# Side-chain changes in a nanobody against a Devosia MmcQ/YjbR protein

The target was the MmcQ/YjbR family DNA-binding protein from Devosia sp.

Target sequence: MSSEPEIDRMLRLCAERGLPAVTIGTSYGRPALKVGPRSFAAVRNPGEMVLHCPLEHKELLMEMAPQLYWQTEHFRGWPGLLVRLDAISDEELGLRLEDAWRFRASRRLQRSFAERRPA

Starting nanobody, numbered sequentially along the chain: QVQLAESGGGLVQAGGSLRLSCAASGRTSSLTIMGWFRQAPGKERDFVAGIIWNGVLPYYADSVKGRFTITRDNYKNTLYLQMDSLKPEDTAVYYCKGLDSGSSPGDYRLVWGQGTLVTVSS

Co-folded model of the target and the binder:
């Protein structure tokens, strides 16, 4: 794969999907993607991303694709999980980043984005 | 809000085929139908096949790969499971499960159907 830093890969995929108001910042000293003041994804360790995700959604992801989605005990009961960046395809990662963006974005911003993409 | 209803179960001989349907009703524009699960007598509920929201990325349990096909018809708000080359060990109640994203963050809800029985006789 390219020598692209992991955070730049994540940002690029958000841009390709047209997600507005995404910036790079930090979360606990690690590179993170933010929508306004709220982080929705962060690089934890090389090859590992923390993804904000509703509890029921993350349980389903871990059940369906445990080779990609997992958690440590620290994450139990927290709305987020870990993603193996070196195994997940760009297509799937883009979808997950959009999901996390929707989870964390303000209602106003979500409505604005939905109106640009008719159902 | 959103309700799921399974149909298409029944009794079939080994080697036969069935097609399960999961019809969504109510405010379906917010529904992400994630997949099919099954529970055999005396066993825990197991994942069978799923489709991830916003894409057509099907996932299959190893025990059904090559025999089952999951598809979604957005016009009919229906998730299908085509089951071919059925075996007695496929006997179970099959459940459709979806994630209702709602109109706001944090309102995500799991939705289950009531199940449809599939019996595969030898």
């Amino acid at each position: 794969m390219s020598s692209e830093p992991e955070i730049d890969r994540m940002l690029r995929l958000c841009a390709e999907r047209g997600l507005p108001a995404v910036t790079i910042g930090t979360s606990y000293g690690r590179p993170a993607l933010k929508v306004g003041p709220r982080s929705f994804a962060a690089v934890r360790n090389p090859g590992e991303m923390v993804l904000h995700c509703p509890l029921e959604h993350k349980e389903l992801l871990m059940e369906m694709a445990p080779q990609l989605y997992w958690q440590t005990e620290h994450f139990r009961g927290w709305p987020g999980l870990l993603v193996r960046l070196d195994a997940i395809s760009d297509e799937e990662l883009g979808l997950r980043l959009e999901d996390a963006w929707r989870f964390r974005a303000s209602r106003r911003l979500q409505r604005s984005f939905a109106e640009r993409r008719p159902a | 809000q959103v309700q799921l209803a399974e149909s298409g179960g029944g009794l079939v001989q080994a080697g036969g085929s069935l097609r399960l349907s999961c019809a969504a009703s109510g405010r379906t524009s917010s529904l992400t139908i994630m997949g099919w699960f099954r529970q055999a007598p005396g066993k825990e509920r197991d994942f069978v096949a799923g489709i991830i929201w916003n894409g057509v990325l099907p996932y299959y349990a190893d025990s059904v790969k090559g025999r089952f096909t999951i598809t979604r018809d957005n016009y009919k708000n229906t998730l299908y499971l085509q089951m071919d080359s059925l075996k007695p060990e496929d006997t179970a109640v099959y459940y459709c499960k979806g994630l209702d994203s709602g109109s706001s963050p944090g309102d995500y809800r799991l939705v289950w159907g009531q199940g449809t029985l599939v019996t595969v006789s030898s």

All structures and binding outcomes here were computed, not measured.

## Step 1: glycine 50 to phenylalanine, tyrosine 59 to leucine

Both changes lay in the binder's CDR2. The starting design could not be placed reliably on the target, so neither old residue had assignable contacts. The pair produced weaker predicted binding. The variant's position was also uncertain, leaving no structural explanation.

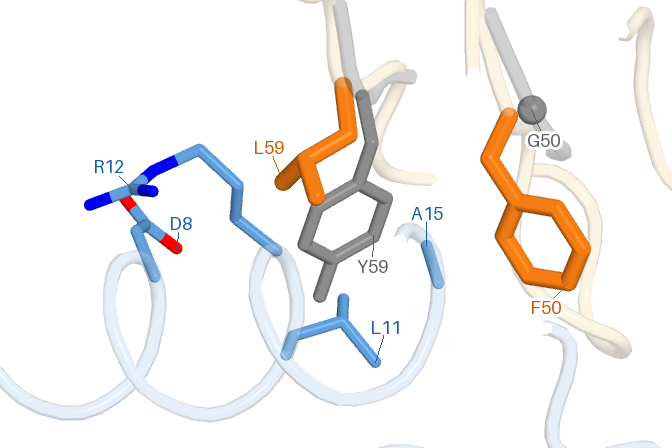
Binder glycine 50 to phenylalanine and tyrosine 59 to leucine near target Asp8, Leu11 and Arg12, with the old binder overlaid on the new pose (old side chains gray, new orange, target blue). In every panel, a dashed line is a polar contact in that particular model; the text goes by what most predictions agree on, which may be fewer bonds.

## Step 2: glycine 50 to glutamine, tyrosine 59 to serine

The same binder positions, still without known partners, received polar side chains. Against the starting design, the prediction came out worse. Again no dependable binding mode emerged to explain why.

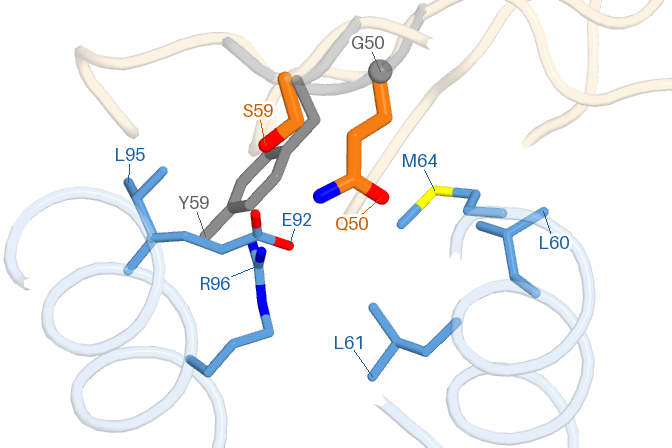
Binder glycine 50 to glutamine and tyrosine 59 to serine near target Met64, Glu92 and Arg96, with the old binder overlaid on the new pose.

## Step 3: isoleucine 33 to serine, isoleucine 52 to glutamate

Two hydrophobic binder residues with no established contacts, in CDR1 and CDR2 respectively, became polar. With both changes included, the binder was predicted to far outbind the starting design, and it became the incumbent.

The model now settled into a defined complex. Binder Glu52 formed a salt bridge with target Arg96, while Ser33 grazed target His57, Leu60 and Met64. The charge pair plausibly anchored the binder and the smaller serine may have relieved crowding, but neither change was tested alone.

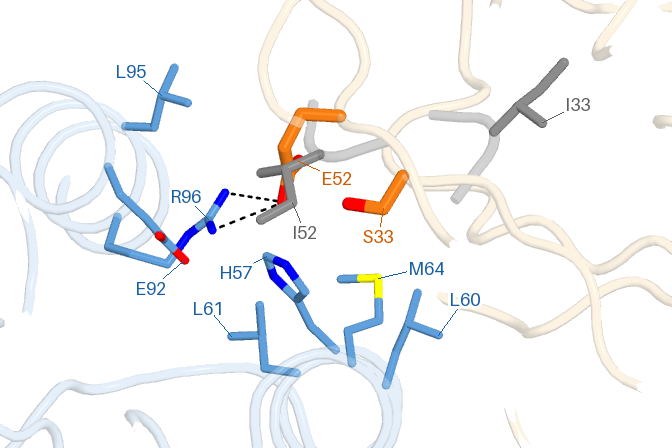
Binder isoleucine 33 to serine and isoleucine 52 to glutamate, with target His57, Leu60 and Arg96.

## Step 4: asparagine 54 to valine, tyrosine 59 to asparagine, leucine 99 to glutamine

Binder Asn54 had brushed target Glu91 and Leu95, and Leu99 in CDR3 had rested on target Glu56 and His57. Binder Tyr59 had packed against target Met64, Ala65 and Glu92, hydrogen-bonding to Glu92 and Arg96.

Predicted binding was greatly weakened relative to the incumbent. The complex became poorly defined, perhaps because asparagine could not match the tyrosine's reach, although the other changes may have contributed.

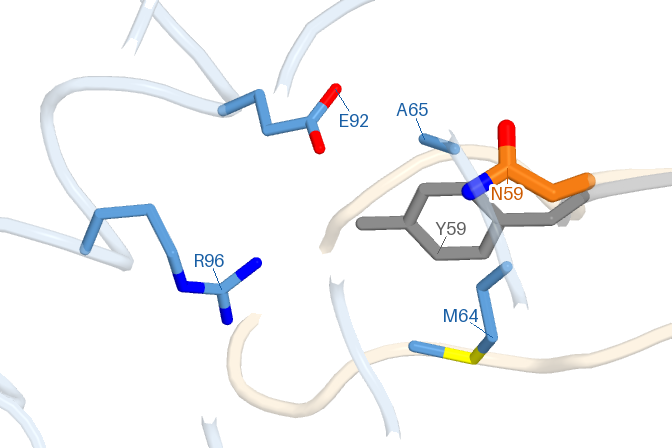
Binder tyrosine 59 to asparagine, overlaid on the earlier pose, with target Met64, Ala65, Glu92 and Arg96.

## Step 5: threonine 32 to asparagine, leucine 99 to histidine, tyrosine 108 to lysine

Binder Thr32 in CDR1 had no consistent partner. In CDR3, Leu99 had touched target Glu56 and His57, and Tyr108 target Pro54 and Glu56. These changes produced tighter predicted binding, and all were carried forward.

Binder Asn32 and Ser33 now hydrogen-bonded to target His57. His99 kept the leucine's partners and added target Pro54, while Lys108 lay against target Pro54 and Phe103. Binder Ser33 and Leu57 also gained packing on target Leu60 and Glu91, respectively. Better polar pairing around target His57 probably helped.

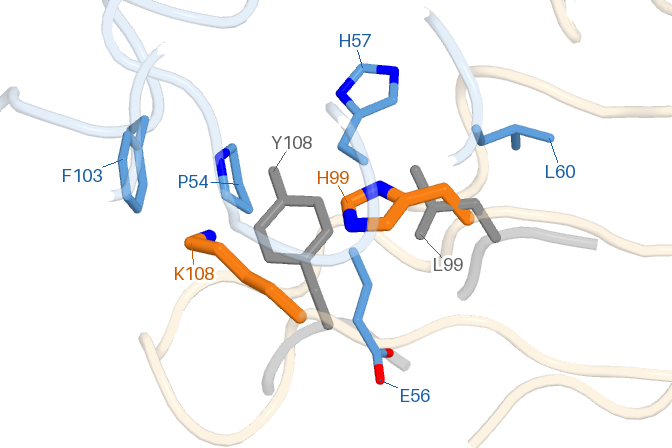
Binder leucine 99 to histidine and tyrosine 108 to lysine, with target Pro54, Glu56, His57 and Phe103.

## Step 6: tryptophan 53 to valine, leucine 57 to isoleucine

In CDR2, binder Trp53 had made no lasting contact, while Leu57 had covered target Glu91, Glu92 and Leu95. Compared with the incumbent, the prediction was far worse.

Binder Ile57 and Glu52 both lost target Leu95, and CDR3 lost some packing on target Pro54 and Phe103. Val53 found no partner. Two beta-branched residues may have reshaped CDR2 and shifted the binder.

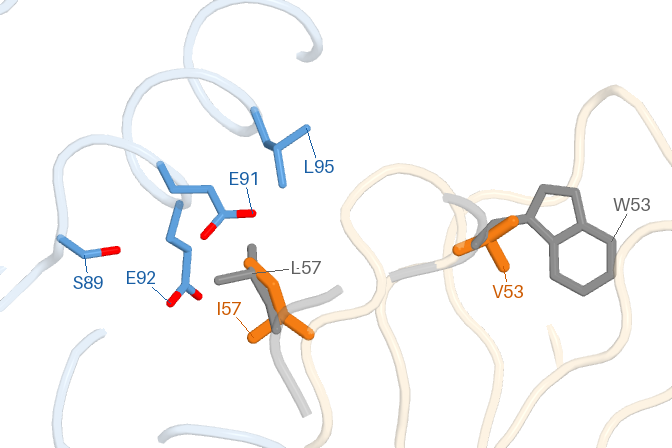
Binder tryptophan 53 to valine and leucine 57 to isoleucine, with target Glu91, Glu92 and Leu95.

## Step 7: glycine 98 to phenylalanine, serine 103 to glycine

In CDR3, binder Gly98 had just reached target Leu60, and Ser103 had no regular contact. With this pair, the binder was expected to fall far short of the incumbent. It no longer docked convincingly. A bulky ring replacing glycine may have distorted the loop, though no contacts showed this.

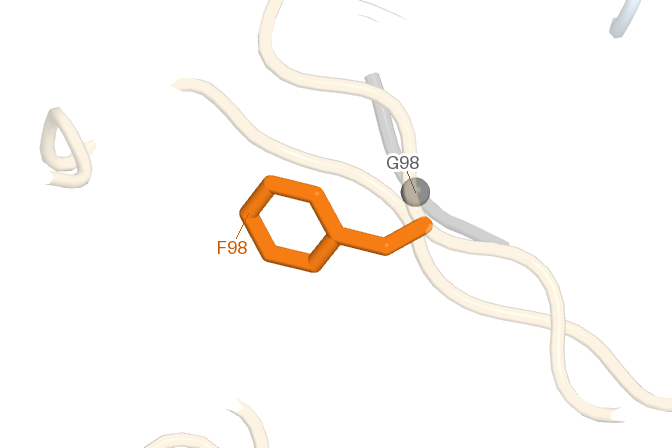
Binder glycine 98 to phenylalanine, with no target residue close enough to draw.

## Step 8: serine 33 to tyrosine, leucine 110 to valine

Binder Ser33 had hydrogen-bonded to target His57 and touched Leu60. Binder Leu110, in CDR3, had packed against target Glu56 and Leu60, with a backbone hydrogen bond to Glu56. Computed binding was much weaker than the incumbent's.

Tyr33 lay on target Leu60 and Met64 without the hydrogen bond, and Val110 disengaged. Binder His99 traded target Pro54 for Leu60, which binder Phe37 lost. The large ring may have pushed the surfaces out of register.

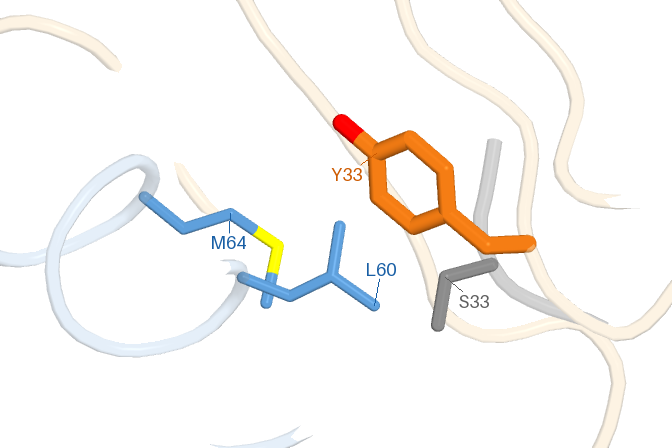
Binder serine 33 to tyrosine near target Leu60 and Met64, with the old binder overlaid on the new pose.

## Step 9: leucine 57 to threonine, tyrosine 59 to leucine

Binder Leu57 had contacted target Glu91, Glu92 and Leu95, while Tyr59 had spanned target Met64, Ala65 and Glu92. The changes produced far weaker predicted binding, with no trustworthy placement. Leucine lacks the hydroxyl that can hydrogen-bond to target Glu92, and threonine offers less nonpolar surface, so either could have hurt.

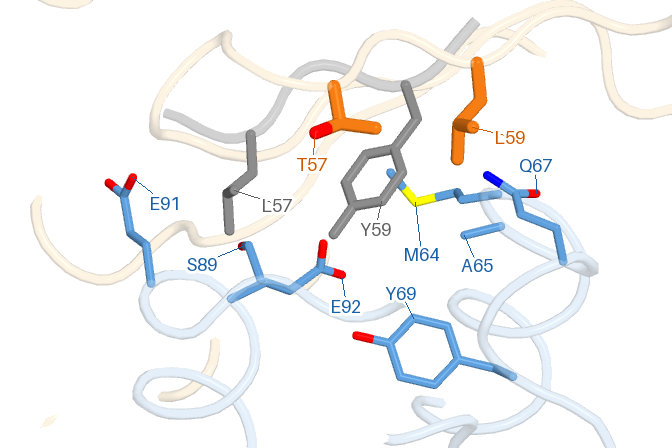
Binder leucine 57 to threonine and tyrosine 59 to leucine, with target Met64, Ala65, Glu91 and Glu92.

## Step 10: serine 33 to leucine, glycine 98 to proline, leucine 110 to methionine

All three old binder residues had bordered target Leu60, with Ser33 hydrogen-bonded to target His57 and the Leu110 backbone to target Glu56. Against the incumbent, the modelled result was far worse, and the binding mode became uncertain. Leucine may have crowded position 33, or proline may have constrained CDR3 unfavorably.

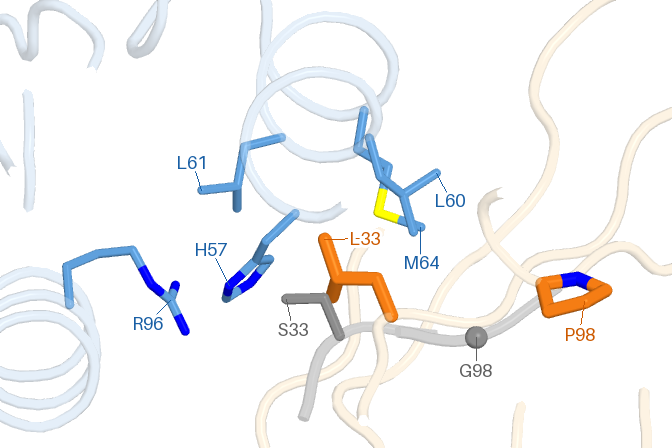
Binder serine 33 to leucine and glycine 98 to proline, with target His57, Leu60 and Met64.

## Step 11: serine 33 to isoleucine, isoleucine 51 to leucine, glycine 98 to isoleucine

Binder Ser33 had engaged target His57 and Leu60, whereas Ile51 in CDR2 and Gly98 had only skimmed target Met64 and Leu60, respectively. With these changes, the binder was predicted to underperform the incumbent badly.

Ile33 packed against target Leu60 and Met64 but lacked serine's hydrogen bond, and the other new residues made no stable contact. CDR3 lost its backbone bond to target Glu56 and some packing on Pro54 and Phe103, suggesting that added bulk displaced it.

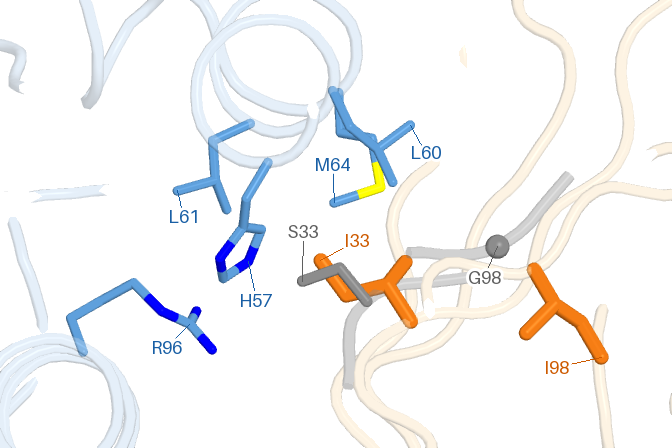
Binder serine 33 to isoleucine and glycine 98 to isoleucine, with target His57, Leu60 and Met64.

## Step 12: glutamate 52 to aspartate, leucine 57 to alanine, arginine 109 to threonine

Binder Glu52 had paired with target Arg96 and touched Leu95, close to the like-charged Asp99. Binder Leu57 had covered target Glu91, Glu92 and Leu95, and Arg109 in CDR3 had grazed target Glu56. Predicted binding dropped sharply.

Asp52 kept the salt bridge but sat near target Glu92, Ala57 scarcely reached that residue, and Thr109 remained peripheral. CDR3 lost packing, although binder Asn32 gained a hydrogen bond to target Asp99. Reduced packing, perhaps with charge repulsion, was the likely cost.

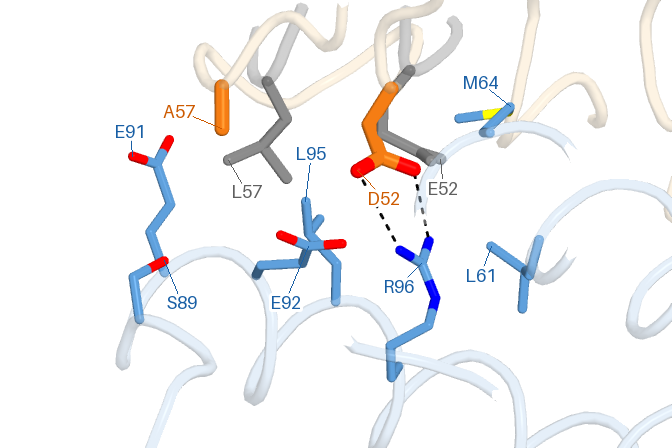
Binder glutamate 52 to aspartate and leucine 57 to alanine, with target Glu92, Leu95 and Arg96.

## Step 13: serine 33 to alanine, glutamate 52 to isoleucine, leucine 57 to isoleucine

Binder Ser33 had bonded to target His57, Glu52 had paired with target Arg96, and Leu57 had rested on target Glu91, Glu92 and Leu95. The combination produced much weaker modelled binding and no well-defined complex. Removing both the hydroxyl and the charge probably undid the polar anchoring.

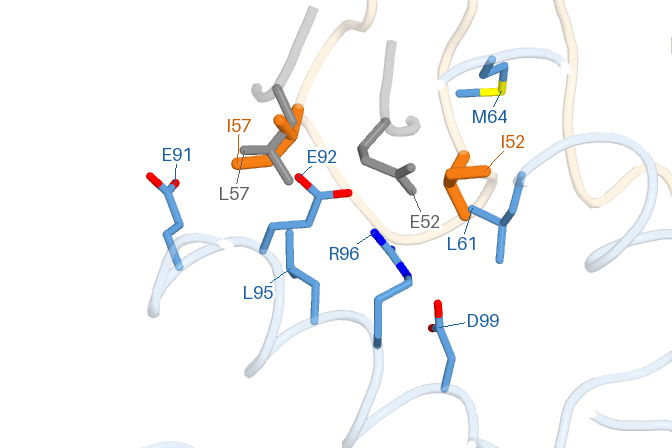
Binder glutamate 52 to isoleucine and leucine 57 to isoleucine, with target Glu92, Leu95 and Arg96.

## Step 14: proline 58 to threonine, serine 103 to tyrosine, leucine 110 to asparagine

Binder Pro58 in CDR2 and Ser103 had no persistent partners. Leu110 had touched target Glu56 and Leu60, its backbone bonded to Glu56. The prediction came out better, and this variant became the incumbent.

Binder Tyr103 now lay against target Arg107, a common aromatic-arginine pairing. Asn110 kept the existing hydrogen bond and added one to the backbone of target Glu56. Thr58 stayed uninvolved, binder Trp53 reached target Leu95, and His99 lost target Pro54. The new contacts plausibly shared the credit.

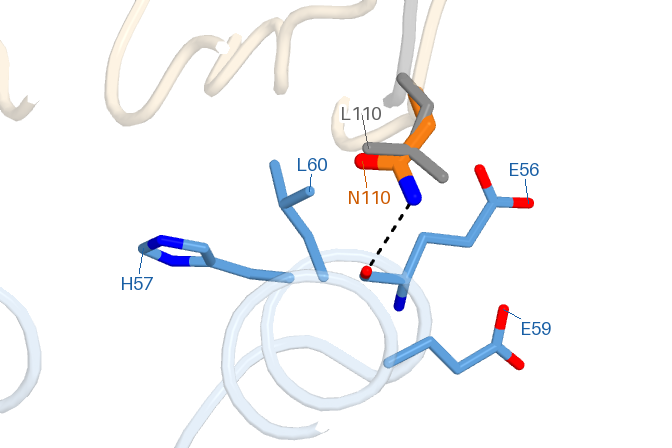
Binder leucine 110 to asparagine, with target Glu56, His57, Glu59 and Leu60.

## Step 15: serine 29 to aspartate, leucine 57 to isoleucine, glycine 106 to aspartate

Binder Ser29 in CDR1 and Gly106 in CDR3 had no regular contacts, while Leu57 had touched target Glu91, Glu92 and Leu95. With these changes, the binder was predicted to track the incumbent closely, and they were not kept.

Neither aspartate engaged the target. Ile57 again lost target Leu95, binder Asn54 gained a hydrogen bond to target Glu91, and Glu52 approached target Glu92. These effects may have cancelled, suggesting that Ile57 alone need not explain the losses in steps 6 and 13.

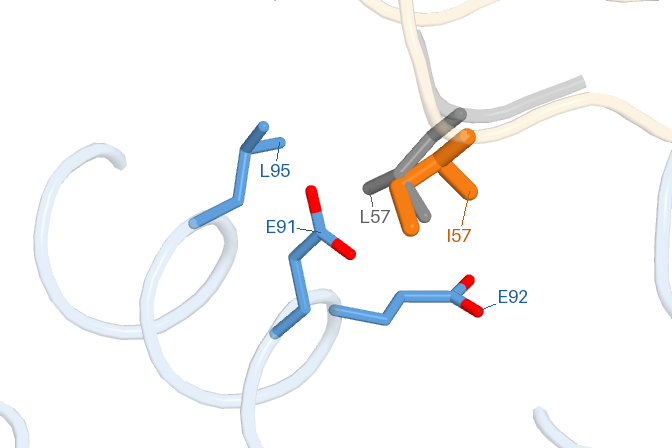
Binder leucine 57 to isoleucine, with target Glu91, Glu92 and Leu95.

## What this target wants from a binder

The best design combined the changes from steps 3, 5 and 14: QVQLAESGGGLVQAGGSLRLSCAASGRTSSLNSMGWFRQAPGKERDFVAGIEWNGVLTYYADSVKGRFTITRDNYKNTLYLQMDSLKPEDTAVYYCKGHDSGYSPGDKRNVWGQGTLVTVSS

It had a confidently modelled interface and far better predicted binding than the start.

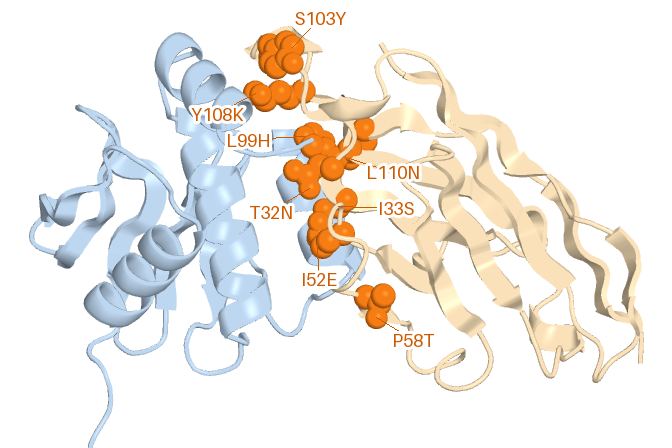
The whole final complex, with the target pale blue, the binder pale orange and side chains differing from the start as orange spheres.

On this mostly helical site, the predictions favored polar anchors: glutamate at binder position 52 for target Arg96, a small hydroxyl at 33 for target His57, and asparagines at 32 and 110 for target Asp99 and Glu56.

Around these, they favored broad packing. Binder Tyr59 bridged target Met64 and Glu92, while Trp53 and Leu57 covered target Leu95. In CDR3, His99 met target Glu56 and His57, Tyr103 target Arg107, and Lys108 target Pro54 and Phe103. Among positions never varied, framework Phe37 and Phe47 covered target Leu60 and Met64, and binder Lys97 paired with target Glu63.

The predictions disfavored combinations that put bulk at binder position 33 or 98, shortened or neutralized Glu52, shrank Trp53 or Leu57, or replaced Tyr59. Because changes always came in groups, each single-position preference remains an inference.